The binder covers a largely hydrophobic surface on a Rickettsia glycosyltransferase family 61 protein, where helices and loops present phenylalanine, tyrosine and methionine side chains among some polar ones. It is a 94-residue minibinder that meets this surface mainly through its third and fourth helices and the loop between them.

Target sequence: MVKKRFKKYFFKDNSKAYDKIYISRKYASTRKIVNEEELIEKIEKLGFKAIYLELSSPYEQAQLFNKAKIIVGPHGSGFANLIFSTPKCKLVEIDHGTTPPRSFYKRMANYMSCDYYPFYVDQTTEEHLEDDIKINIDEFIEFLRSICK

Starting binder: MSHRERLEELIERAERADDEELRRAAREAMEALDAVADYIPEAGDVIRRLIRIIAALFRDPDPEFAEERRRVLLEALRFVLEAVAGYDERARRR

Nothing here is measured experimentally: structures and binding effects alike are computational predictions. Each variant is built on and compared with the incumbent, the best design so far.

Would F65Q with E82Y be a step backward for this binder?

Result: Yes, predicted binding worsens. In the incumbent, loop residue Phe65 rests against target Arg102 and Phe104, while Glu82 in helix 4 hydrogen-bonds to the backbone of target Tyr59. The variant cannot be placed reliably, so the fate of these contacts is unknown.

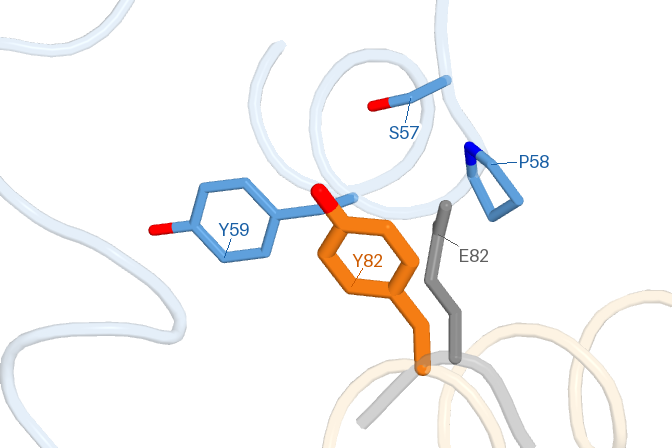
E82Y beside target Ser57, Pro58 and Tyr59, with the old side chain gray, the new one orange and target residues blue. Dashes in these pictures mark polar contacts in a single prediction; a bond that most other predictions lack is treated as absent in the text.

Will E64D with F65W let the binder engage the target more strongly?

Result: No, less strongly, as modelled. The incumbent's Glu64 forms a salt bridge with target Arg102. A shorter acid and a bulkier neighboring ring may fit this loop poorly, though there is no dependable structure to confirm it.

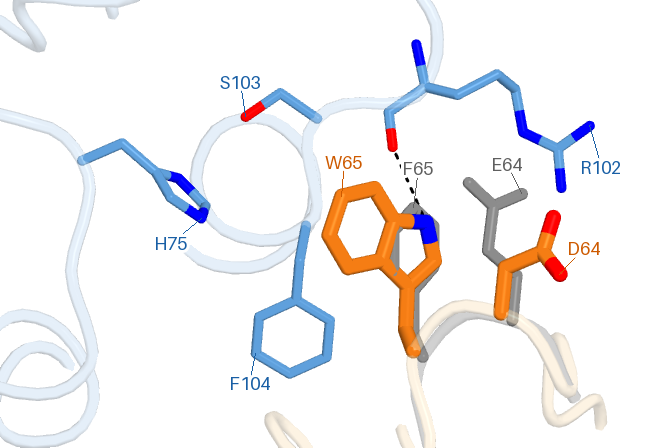
E64D and F65W near target His75, Arg102, Ser103 and Phe104.

Does R69V with V84W leave binding unchanged?

Result: No, computed binding goes down. In the binder's helix 4, Arg69 leans on target Phe104, whereas Val84 has no steady partner. Valine at 69 may lack arginine's reach, but the variant's placement is uncertain.

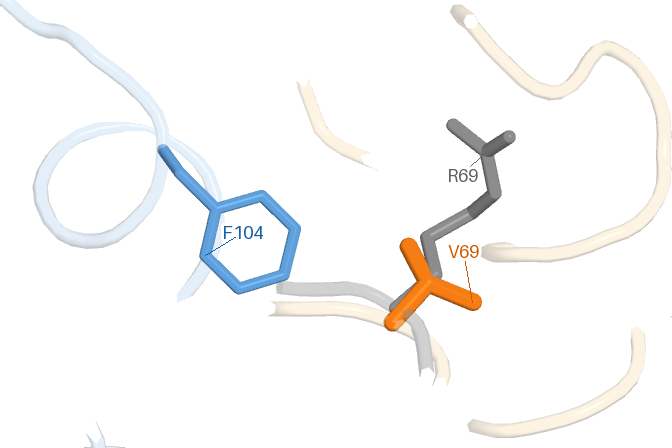
R69V next to target Phe104.

What is your best estimate: does R49N with F65V strengthen, weaken or preserve binding?

Result: Weakens it, by this estimate. In helix 3, Asn49 loses the hydrogen bond that arginine makes to the backbone of target Ser85. The smaller Val65 keeps target Phe104 but loses Arg102. A new salt bridge from binder Asp60 to target Arg107 apparently fails to compensate.

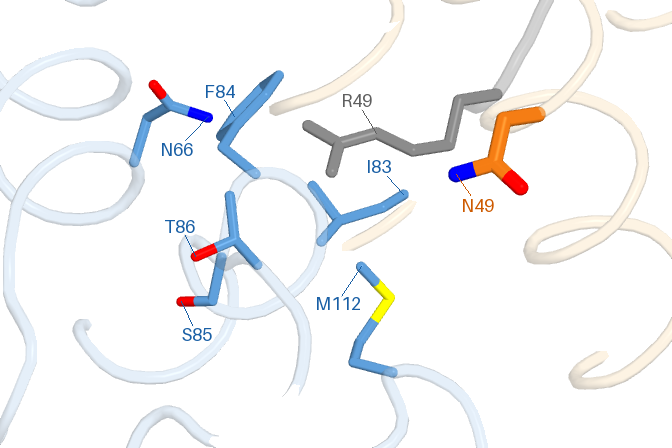
R49N near target Ile83, Phe84, Ser85 and Thr86.

Does the variant carrying D60E and R90K bind more tightly than the incumbent?

Result: No, predicted binding is weaker. The incumbent's Asp60, in the loop, has no lasting contact, and Arg90 in helix 4 only grazes target Tyr9. Both mutations conserve charge, and without a trustworthy pose the contacts do not explain the loss.

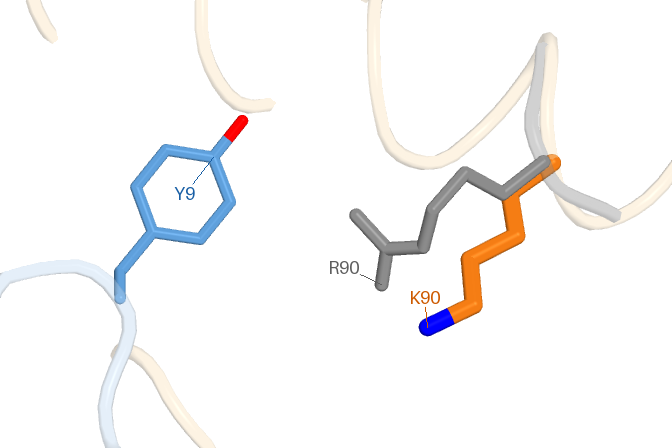
R90K beside target Tyr9, with the variant overlaid on the incumbent's pose.

Would you say V46H with E82S tends to improve or spoil binding?

Result: It improves predicted binding greatly, and both mutations enter the incumbent. In helix 3, Val46 touches target Phe10, while His46 also reaches Phe6, plausibly because a flat ring suits this aromatic patch. Binder Ile40 and Ala43 gain contact with target Tyr9. Ser82 gives up glutamate's hydrogen bond and only brushes target Tyr59, and binder Arg49 loses its bond to target Ser85. Neither mutation can be credited alone.

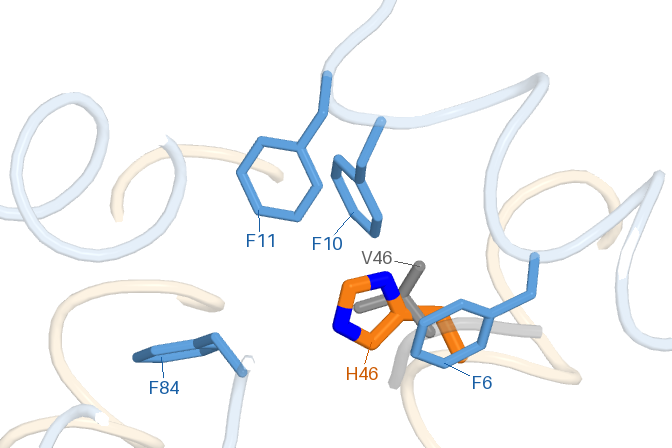
V46H among target Phe6, Phe10, Phe11 and Phe84.

Would A43V with F65S set this binder back?

Result: Yes, modelled binding worsens. In helix 3, Ala43 fits against target Tyr9 and Phe10. Val43 keeps only Phe10, and binder Ile40 also loses Tyr9, suggesting little room for a branched side chain. Ser65 still meets target Phe104, but offers far less nonpolar surface than phenylalanine.

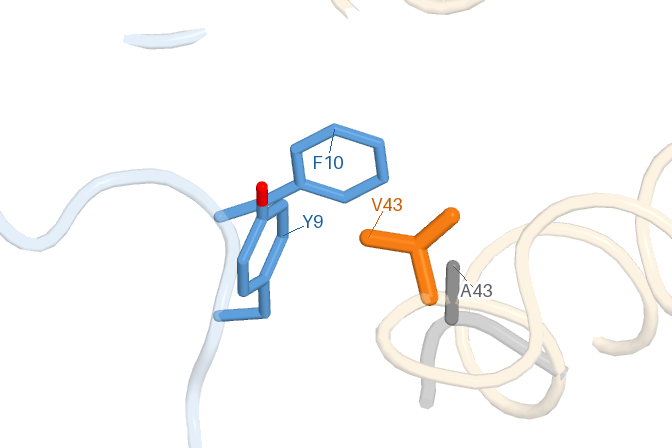
A43V beside target Tyr9 and Phe10.

Will H46F with F79Q give the binder a stronger hold?

Result: No, a weaker one is predicted. Phe46 keeps histidine's partners and adds target Phe11 and Phe84. In helix 4, the incumbent's Phe79 nestles among target Phe10, Phe11, Tyr59, Ala62 and Phe84. Gln79 loses the first two while hydrogen-bonding to the backbone of target Pro58. A polar amide in this hydrophobic pocket may cost more than Phe46 returns.

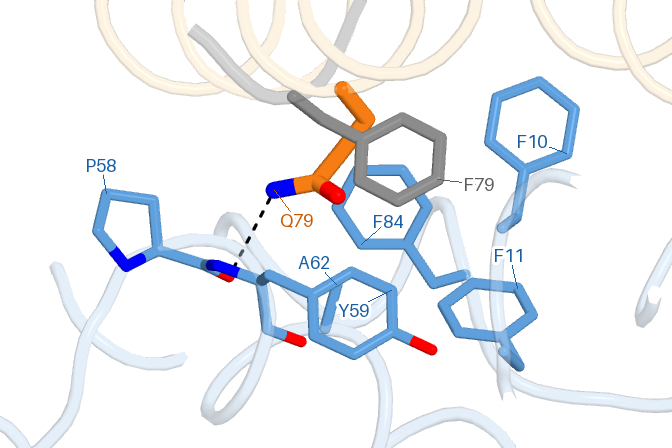
F79Q amid target Phe10, Phe11, Pro58, Tyr59, Ala62 and Phe84.

Does E68V with F79L leave binding where it stands?

Result: No, computed binding falls sharply. The incumbent's Glu68, in helix 4, lies against target Phe104 and Tyr105. Valine is shorter, and leucine at 79 is hydrophobic but lacks a ring. Either could loosen the fit, though no reliable pose emerges.

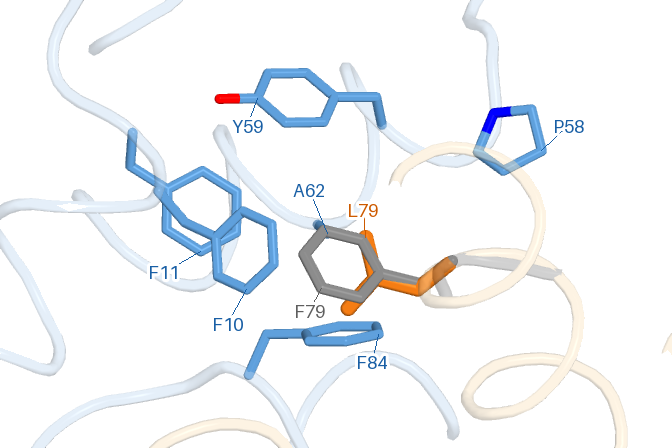
F79L overlaid on the incumbent's pose, near target Phe10, Phe11, Tyr59 and Phe84.

By your estimate, does E68D with S82P strengthen, weaken or preserve binding?

Result: Roughly preserves it, by this prediction, so the incumbent stays. Asp68 retains target Phe104 and Tyr105 and adds a hydrogen bond to the latter, while Pro82 loses serine's faint touch on target Tyr59. Binder Arg49 and Arg71 gain hydrogen bonds to target Ser85 and Ser77, respectively. Proline's tendency to disturb helices may offset these gains.

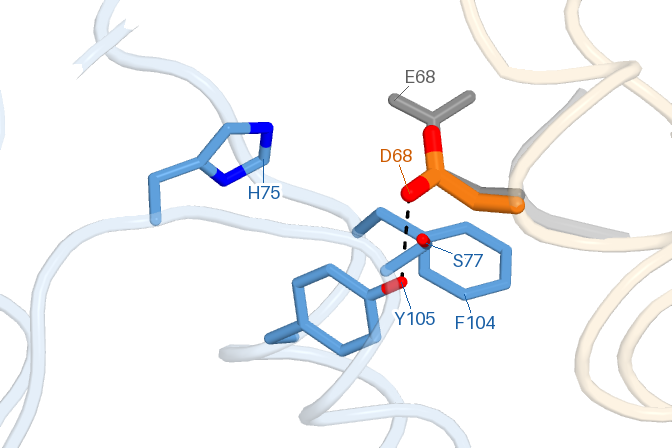
E68D near target His75, Ser77, Phe104 and Tyr105.

Does the variant with H46I and P61D bind more tightly than the incumbent?

Result: No, predicted binding is far weaker. Like histidine, Ile46 touches target Phe6 and Phe10, and loop position 61 has no steady contact before or after. Elsewhere, binder Leu57 loses target Tyr111 and binder Arg69 loses target Phe104, although binder Asp60 pairs with target Arg107. Removing proline may loosen the loop, or the ring at 46 may matter.

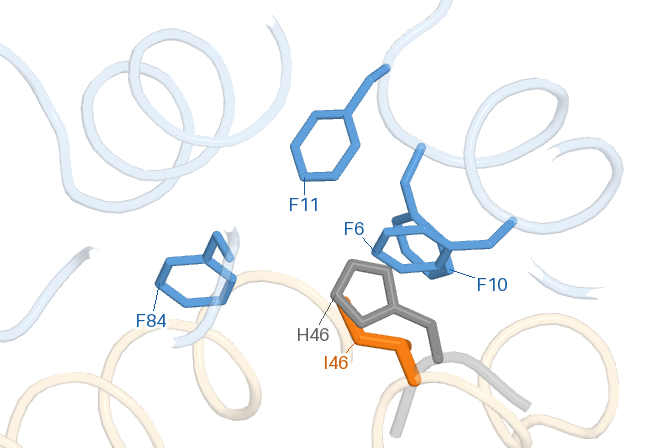
H46I among target Phe6, Phe10, Phe11 and Phe84.

Can you tell whether D45W with F79K tends to improve or spoil binding?

Result: It spoils modelled binding badly. In helix 3, Trp45 loses aspartate's contact with target Val2. Lys79 hydrogen-bonds to target Asn81 but abandons the target's Phe10, Phe11 and Tyr59. Burying a charge in that nonpolar pocket is probably costly.

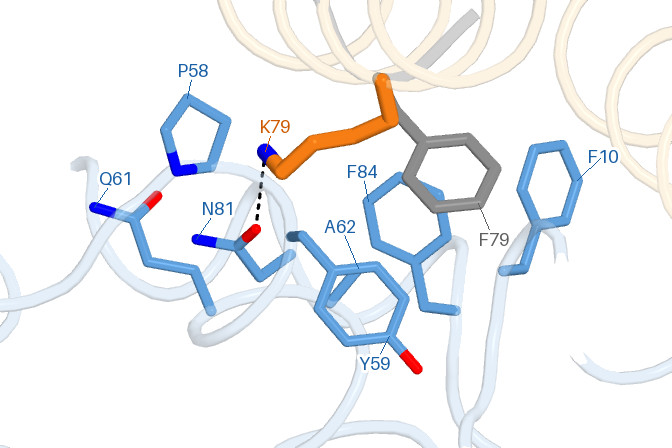
F79K near target Phe10, Pro58, Tyr59, Ala62, Asn81 and Phe84.

Would D45E with E75T be a step backward?

Result: No, a predicted step forward, and both mutations carry into the incumbent. In helix 4, Glu75 touches only target Ala80, whereas Thr75 also meets Asn81 and Phe84. A compact, uncharged side chain with a methyl group plausibly suits this mostly nonpolar spot. Glu45 drops the contact with target Val2, and its share of the outcome cannot be separated.

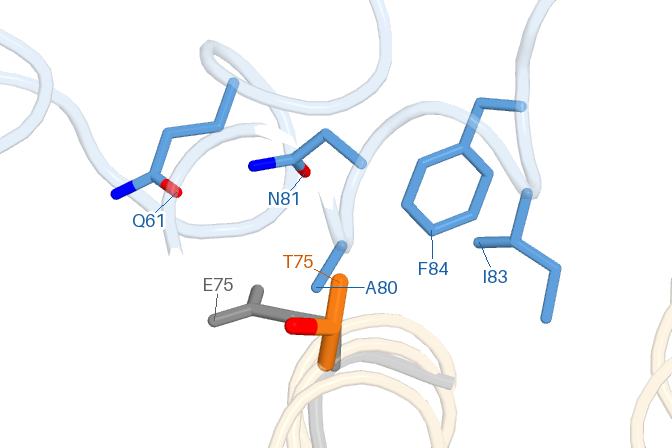
E75T beside target Ala80, Asn81, Ile83 and Phe84.

Will E68W with R78V let the binder engage the target more strongly?

Result: No, less strongly, according to the prediction, and the binder sits differently. Position 68 leaves target Phe104 and Tyr105 for Met1, Val2 and Phe6. Position 78, also in helix 4, leaves target Pro58 for Phe104, Arg107, Met108 and Tyr111. Trading two charged residues for hydrophobic ones may encourage this competing arrangement.

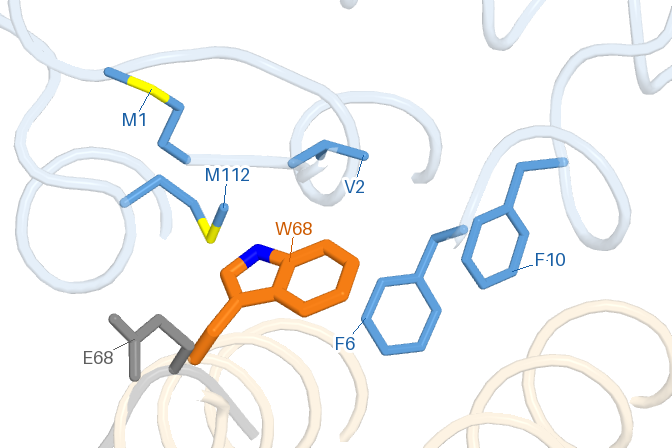
E68W near target Met1, Val2 and Phe6, with the incumbent overlaid on the variant's pose.

Does A56P with F79I leave binding unchanged?

Result: No, computed binding drops steeply. Pro56 keeps alanine's contact with target Tyr111 but may strain helix 3. Ile79 gains target Pro58 while losing Phe11 and Ala62, suggesting that a branched chain fills the pocket less well than a ring.

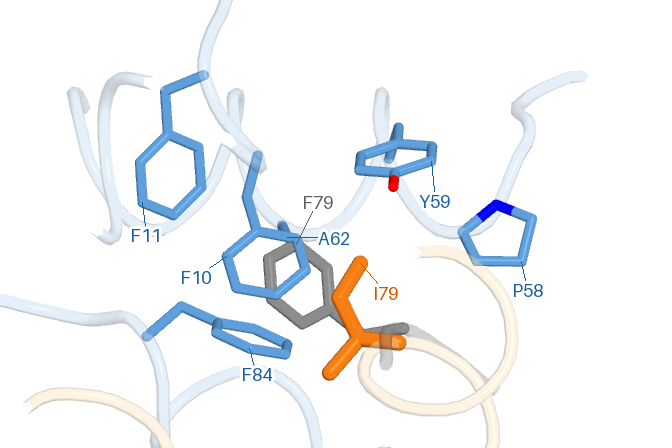
F79I amid target Phe10, Phe11, Pro58, Tyr59, Ala62 and Phe84.

The best design overall carries D45E, V46H, E75T and E82S. It is predicted to bind far better than the start, with a confidently modelled interface.

Final binder: MSHRERLEELIERAERADDEELRRAAREAMEALDAVADYIPEAGEHIRRLIRIIAALFRDPDPEFAEERRRVLLTALRFVLSAVAGYDERARRR

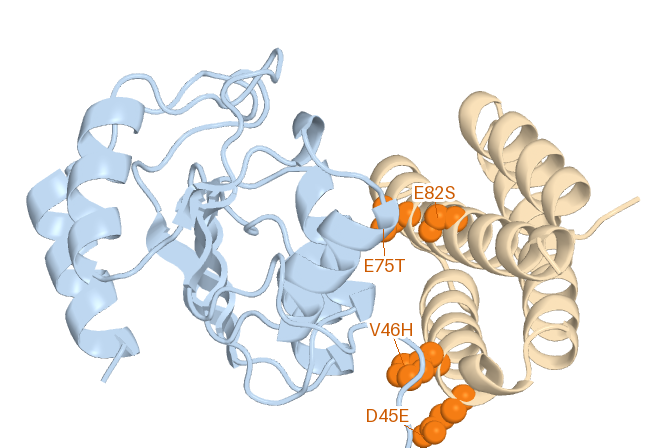
The final complex, with the target pale blue, the binder pale orange and side chains that differ from the start as orange spheres.

What, then, does this target want from a binder? The predictions favor close packing against its aromatic patches: phenylalanine at binder position 79, histidine at 46 against target Phe10, a small alanine at 43 beside target Tyr9, and phenylalanine at 65 against target Phe104. They also favor compact threonine at 75, and need no hydrogen bond from 82. Binder Leu50, Ile53, Leu57 and Val72 supply the hydrophobic middle of the interface, though no variant tests them.

The predictions disfavor replacing Phe79 with polar, charged or aliphatic side chains, changing Phe65, putting proline at 56 or removing it at 61, and making 68 and 78 hydrophobic together. Extra hydrogen bonds or salt bridges do not guarantee a gain. Because every mutation comes with a partner, each preference at a single position remains an inference.